Mutating a nanobody against a Jeongeupia carboxypeptidase regulatory-like domain

The nanobody covered a patch of this Jeongeupia carboxypeptidase regulatory-like domain-containing protein made up of one side of a helix, the neighbouring strands and a glycine-rich loop. All structures and binding effects here were predicted from computer models, not measured.

Target: MTRVQSTFAIGLLTAVLAGPAWAEPLPVQTQGNVSYVSGGIGDEEMAALKSMQKSYNLHLLFVDRGGHYLSGTQVAVKNARGETVLDAESDGPYFYASLPTGRYSVSASNEGRTQTRPLQVGTKGGKQTTFRW

Starting nanobody: QVQLQESGGGLVQAGGSLRLSCAASGNTRRIISMGWYRQAPGKEREFVAGIYPFGITDYADSVKGRFTISRDNAKNTVYLQMNSLKPEDTAVYYCAVIAFPNPNSPEQEEYWGQGTQVTVSS

Structure prediction before any mutation:
């Protein structure tokens, strides 16, 4: 039989039911030219963040005063010209973004309070910045 | 359940050093972060230092550059090296951990040690 077996109808079913290889625990999101991911709840998301870490040059962690992980942080990033280049809500306590190299103002809002920090964003990798409320 | 045992507190002269230890036992595989907090008489407990996955550390501004947090994974122990101590560092120091006891749930549990007194004389 020269046809691909209807076994690839199973492959089509797999793409619908089991999710294809792109249906990873931390889907990459985009605003304009900025790619970002957010997560960190559970072992699979933490493993994904570890594997993705070097692909991003902004690394944020959101915690409360007690060190609990926080989700739902409103993140706004402005470039040196004051233009908003990213405005998103975090899906989990970790927030990674890929930005052009430069100076930025990062605002994070949670628990009814906003913190703003100037950050120099360089090559991929780099240090994590922790916001604590 | 996680149990925490602090040690290493005591009396020290200003400018001196102390090293605090916090040993975790019990269900330590689900610990996501470990940290140190302190409470001086009449004040609210405040964050001092924390250690998170991927070796990431964080410090309160008042201790940055003087205190160092580190972790011995084999012993499930976190340390706080306190250098250049000042009288205003006088407090009870508490170890705390945050854990995800159920890997399929976002529920977080916090566990605290009993505290260890640090007194810095002028």
């Amino acid at each position: 039989m020269t046809r691909v077996q209807s076994t690839f109808a199973i492959g089509l079913l797999t793409a619908v039911l089991a999710g294809p290889a792109w249906a990873e625990p931390l889907p990459v999101q985009t605003q304009g030219n900025v790619s970002y991911v957010s997560g960190g709840i559970g072992d699979e998301e933490m493993a994904a963040l570890k594997s993705m870490q070097k692909s991003y040059n902004l690394h944020l962690l959101f915690v409360d005063r007690g060190g609990h992980y926080l989700s739902g942080t409103q993140v706004a990033v402005k470039n040196a010209r004051g233009e908003t280049v990213l405005d998103a809500e975090s899906d989990g306590p970790y927030f990674y973004a890929s930005l052009p190299t430069g100076r930025y103002s990062v605002s994070a809002s949670n628990e009814g309070r906003t913190q703003t920090r100037p950050l120099q964003v360089g090559t991929k990798g780099g240090k994590q910045t922790t916001f604590r409320w | 359940q996680v149990q925490l045992q602090e040690s290493g507190g005591g009396l020290v002269q200003a400018g001196g050093s102390l090293r605090l230890s916090c040993a975790a036992s019990g269900n330590t595989r689900r610990i996501i972060s470990m940290g140190w907090y302190r409470q001086a008489p009449g004040k609210e407990r405040e964050f001092v230092a924390g250690i998170y996955p991927f070796g990431i550390t964080d410090y309160a501004d008042s201790v940055k550059g003087r205190f160092t947090i580190s972790r011995d994974n084999a012993k499930n122990t976190v340390y706080l090296q306190m250098n250049s101590l000042k009288p205003e560092d006088t407090a009870v120091y508490y170890c705390a951990v945050i854990a995800f006891p159920n890997p399929n749930s976002p529920e977080q549990e916090e566990y605290w040690g009993q505290g260890t007194q640090v007194t810095v004389s002028s």

Numbering is sequential along each chain, without an antibody scheme. Every mutation was in the nanobody, and each trial was built on and compared with the parent, the best design up to then.

Trial 1 changed phenylalanine 54 to tyrosine and glutamine 108 to aspartate. Phe54, in CDR2, lay against the target's helix at Met46, Leu49 and Lys50. Gln108, in CDR3, touched target His68 and Tyr69 and hydrogen-bonded to the Tyr69 backbone. Computed binding went down sharply, and no reliable pose emerged. A buried hydroxyl or a shortened, charged side chain could each be costly, but the pairing left the blame unassigned.

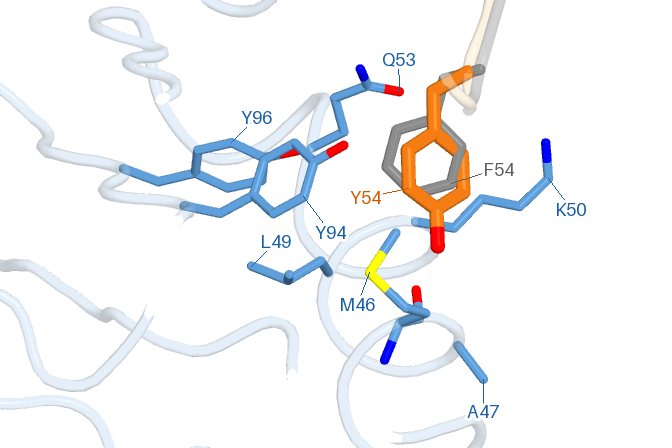
Phenylalanine 54 to tyrosine, laid onto the parent's pose near Met46, Leu49 and Lys50, with the old side chain gray, the new one orange and target residues blue. Each close-up shows one of several predicted models, with close polar atoms joined by dashes; some don't hold up in repeat predictions, and the text doesn't count them.

Trial 2 took arginine 30 to histidine in CDR1, where the arginine formed a salt bridge with target Asp43. Computed binding held about level, and the parent stayed. Histidine only grazed Asp43, so the bridge was probably worth little.

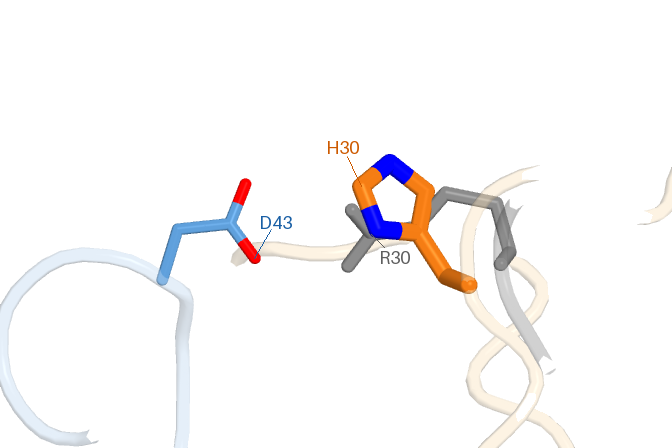
Arginine 30 to histidine beside target Asp43.

In trial 3, tyrosine 52 went to alanine. This CDR2 ring rested on target Leu61, Val63 and Tyr69 and hydrogen-bonded to Arg132. The result was a large drop in computed binding, with no dependable placement. A methyl group presumably could not cover those hydrophobic strand residues.

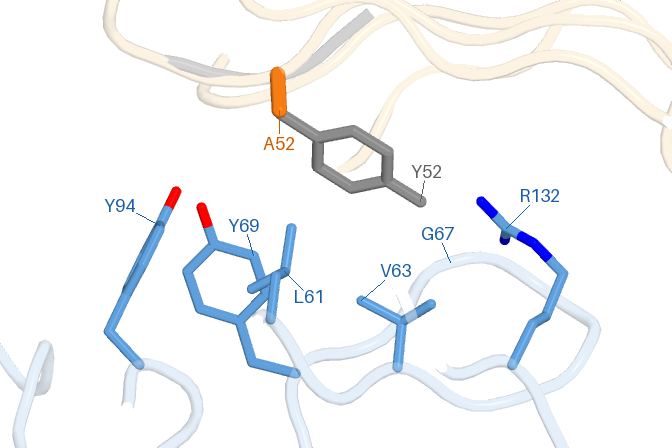
Tyrosine 52 to alanine among target Leu61, Val63, Tyr69 and Arg132.

Trial 4 combined phenylalanine 54 to glutamate, at the helix contact, with isoleucine 56 to threonine, where CDR2 touched target Gln128. Computed binding fell steeply, and the complex could not be modelled with confidence. Both mutations made greasy side chains polar, and this trial could not separate them.

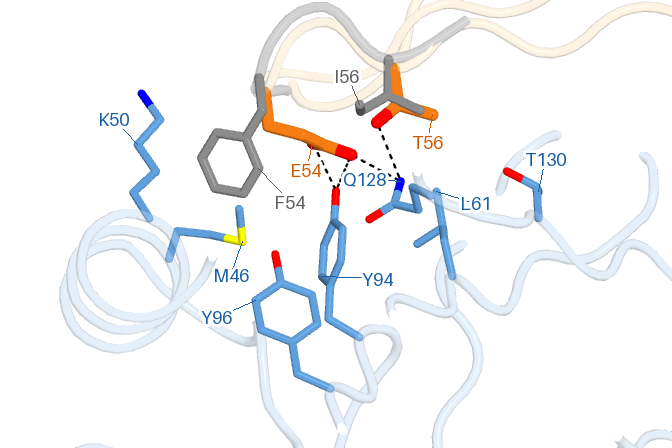
Phenylalanine 54 to glutamate and isoleucine 56 to threonine near target Met46, Lys50, Leu61 and Gln128.

Trial 5 changed aspartate 58 to serine. The CDR2 aspartate sat against target Thr130 and formed a salt bridge with Arg132. Down went computed binding. The short, neutral serine hardly reached either residue, suggesting that this charge pair mattered.

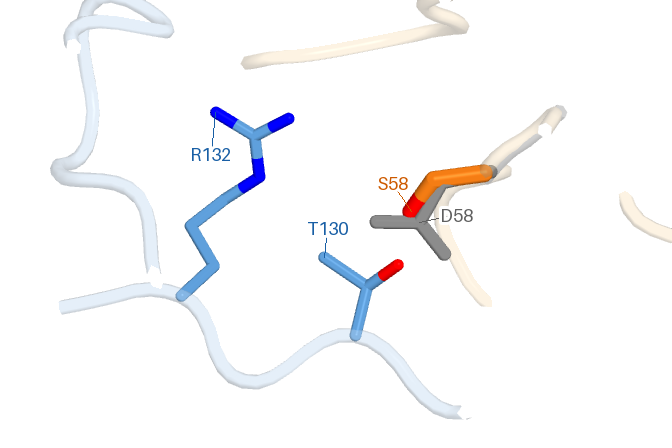
Aspartate 58 to serine beside target Thr130 and Arg132.

Trial 6 made phenylalanine 54 to glutamate alone, replacing the ring on target Met46, Leu49 and Lys50. Computed binding went far down, again without a trustworthy pose, so this mutation was damaging even without Thr56. Lys50 might look like a partner for an acid, but the site apparently wanted a nonpolar surface.

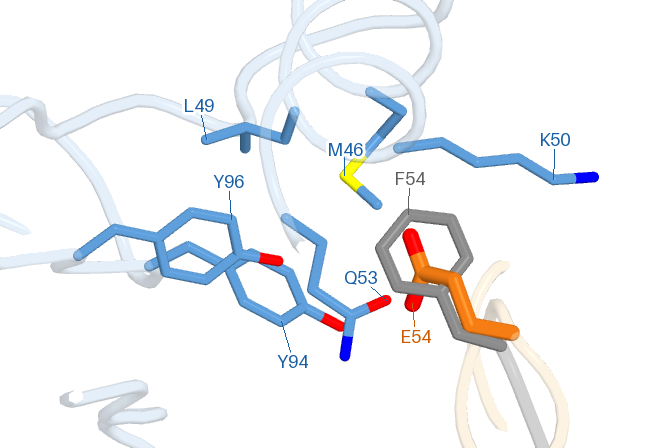
Phenylalanine 54 to glutamate near target Met46, Leu49 and Lys50.

Trial 7 was isoleucine 98 to valine, at a CDR3 position touching target Gly67 and His68. Computed binding went up, and this became the parent. Valine kept those contacts, and the nanobody's Ser33 gained a hydrogen bond to the Gly67 backbone. Losing a carbon may have let the glycine-rich loop settle closer.

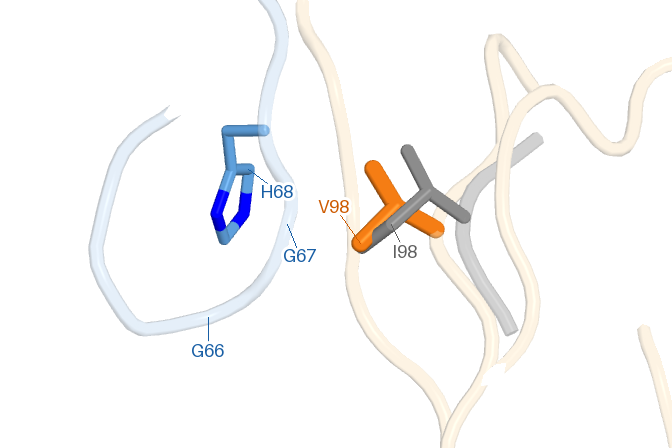
Isoleucine 98 to valine against target Gly66, Gly67 and His68.

Trial 8 turned phenylalanine 100 to proline in CDR3, where the ring leaned on target Tyr69. Computed binding dropped a long way. Proline made no lasting contact, so the likely cost was the lost aromatic packing, perhaps compounded by a constrained backbone.

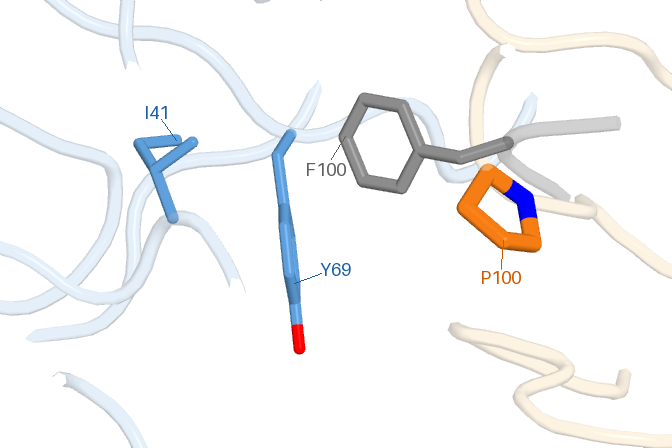
Phenylalanine 100 to proline near target Ile41 and Tyr69.

In trial 9, glutamine 108 went to threonine. The glutamine still lay along target His68 and Tyr69, bonded to the latter's backbone. A steep fall in computed binding followed, and the pose became uncertain. The short, branched threonine probably could not reproduce that arrangement.

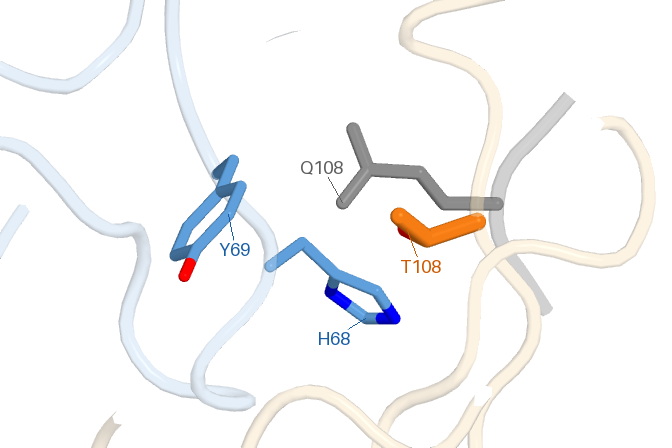
Glutamine 108 to threonine beside target His68 and Tyr69.

Trial 10 changed phenylalanine 54 to asparagine. In this parent the ring touched target Met46, Leu49, Lys50, Gln53 and Tyr94. Computed binding went down. Asparagine hydrogen-bonded to Gln128 instead, and the nanobody shifted. Its Ser33, Phe47 and Tyr52 made new contacts with the target loop, but framework Tyr37 lost its hold on Arg65 and Gly66. As with glutamate, a polar group seemed a poor substitute for the ring.

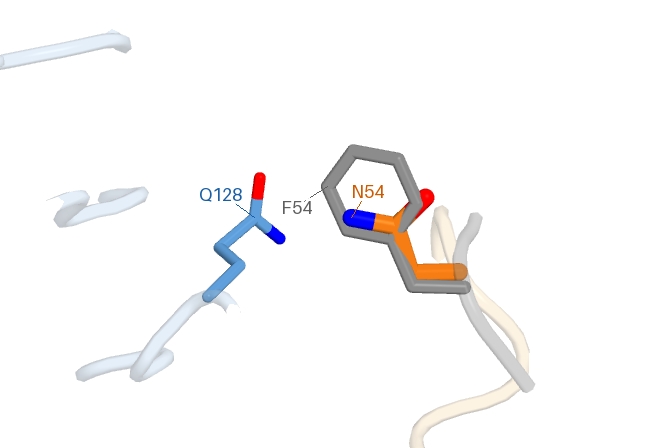
Phenylalanine 54 to asparagine near target Gln128, with the parent laid onto the new pose.

Trial 11 took serine 33 to tryptophan in CDR1, at the hydrogen bond to the target's Gly67 backbone. Computed binding sank heavily, and no convincing pose was found. There was probably no room for an indole so close to the loop.

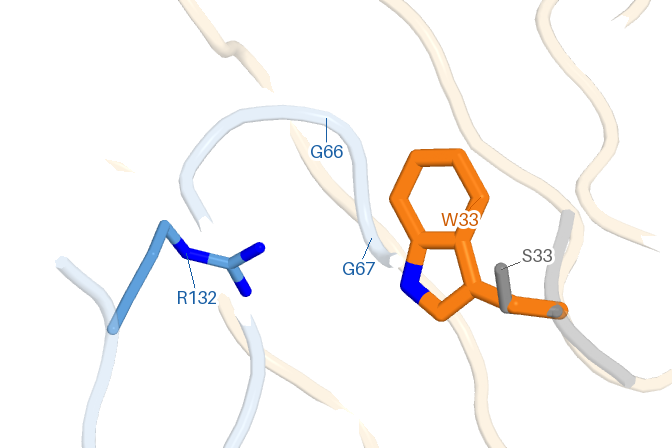
Serine 33 to tryptophan, laid onto the parent's pose near target Gly66, Gly67 and Arg132.

Trial 12 was glutamate 109 to isoleucine, at a CDR3 residue that only brushed target His68. This time computed binding rose, and the mutation was carried forward. Isoleucine had no persistent target contact, so the contacts did not explain the gain.

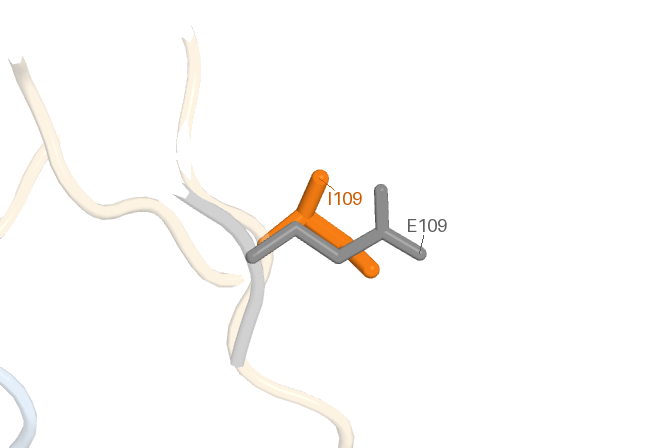
Glutamate 109 to isoleucine, with no target residue close enough to draw.

Trial 13 returned valine 98 to isoleucine, against target Gly67 and His68. Computed binding went down by a wide margin, with no reliable pose. The direction agreed with trial 7 and with a tight fit here. However, the starting design had accommodated Ile98, so the penalty may have depended on Ile109.

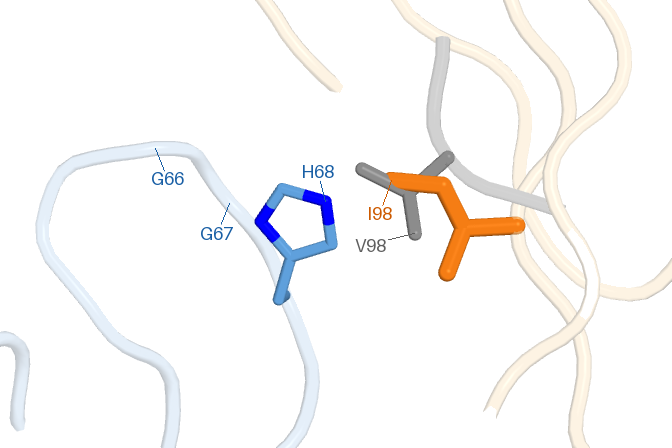
Valine 98 to isoleucine against target Gly66, Gly67 and His68.

Trial 14 paired proline 106 to arginine with glutamate 110 to serine, both in CDR3. Pro106 had no regular target contact, while Glu110 rested against His68. Computed binding went up, and both mutations entered the parent. Arg106 reached target Ile41, plausibly using its aliphatic stem, and Ser110 hydrogen-bonded to His68. Either or both could have supplied the gain.

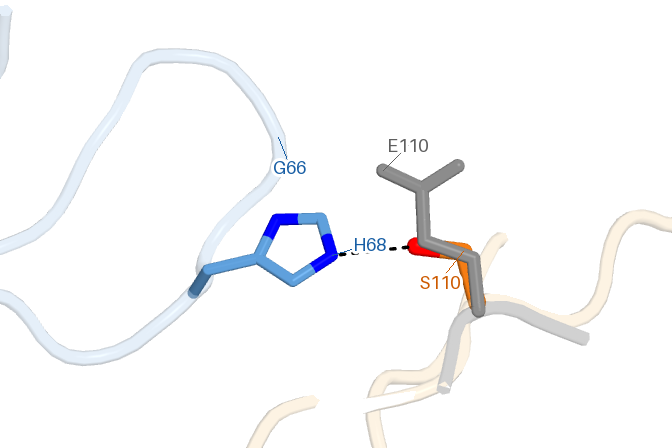
Glutamate 110 to serine near target Gly66 and His68.

Trial 15 changed glutamine 108 to tryptophan, at the contact with target His68 and Tyr69 and the backbone hydrogen bond. The loss in computed binding was large. Tryptophan lay against Ile41, Tyr69 and Pro93 without that bond, and the pose moved. The nanobody gained contacts with Arg132, Gln53 and Gly42, but its Ser33 and Tyr37 lost bonds to the Gly67 and Arg65 backbones, and its Tyr52 left Val63. Like threonine, tryptophan apparently could not replace glutamine's fit to the loop.

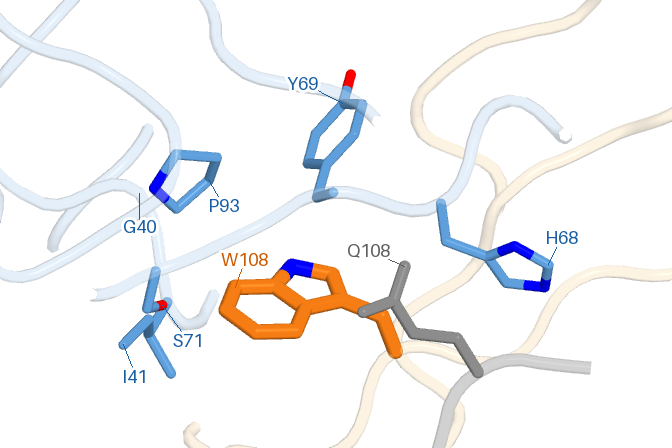
Glutamine 108 to tryptophan among target Ile41, His68, Tyr69 and Pro93.

Trial 16 combined threonine 28 to isoleucine in CDR1 with asparagine 104 to valine in CDR3. Neither old residue consistently touched the target. Computed binding declined, and the parent was kept. The new residues made no steady contact either, but the nanobody's Phe100 came off target Tyr69. That hinted at a change in loop shape, though neither mutation could be singled out.

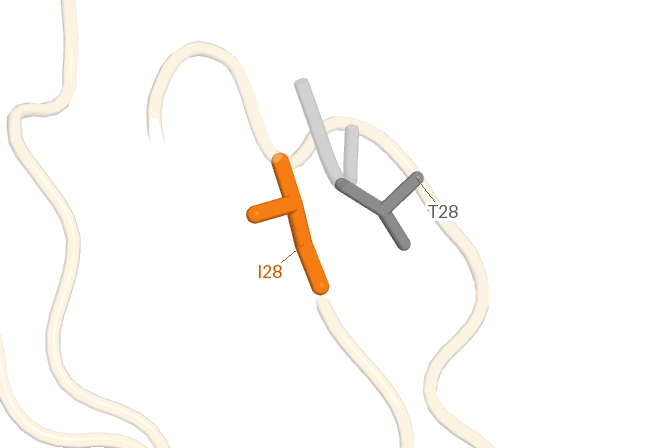
Threonine 28 to isoleucine, with no target residue close enough to draw.

The best design was the one from trial 14, carrying Val98, Arg106, Ile109 and Ser110. Its computed binding was far above that of the start, and its interface was predicted with confidence.

Final nanobody: QVQLQESGGGLVQAGGSLRLSCAASGNTRRIISMGWYRQAPGKEREFVAGIYPFGITDYADSVKGRFTISRDNAKNTVYLQMNSLKPEDTAVYYCAVVAFPNPNSREQISYWGQGTQVTVSS

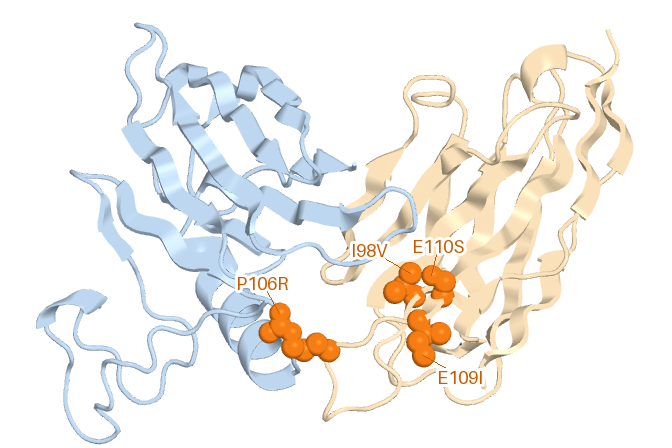
The final complex, with the target pale blue, the nanobody pale orange and side chains that differ from the start as orange spheres.

The predictions favored aromatic rings at three nanobody positions: Phe54 on the target's helix, Tyr52 over Leu61 and Val63, and Phe100 on Tyr69. They also favored an acid, Asp58, opposite target Arg132, whereas the salt bridge to Asp43 appeared dispensable.

Along the target's loop from Arg65 to Tyr69, they favored a close fit with backbone hydrogen bonds from the nanobody's Ser33, Tyr37 and Gln108, and a compact valine at 98. Ile109 helped for unclear reasons, and Arg106 and Ser110 were supported only as a pair. The things to avoid, by these predictions, were polar replacements at 54, loss of the rings at 52 or 100, neutralizing 58, extra bulk at 33 or 98, and trading Gln108 for a shorter or bulkier residue.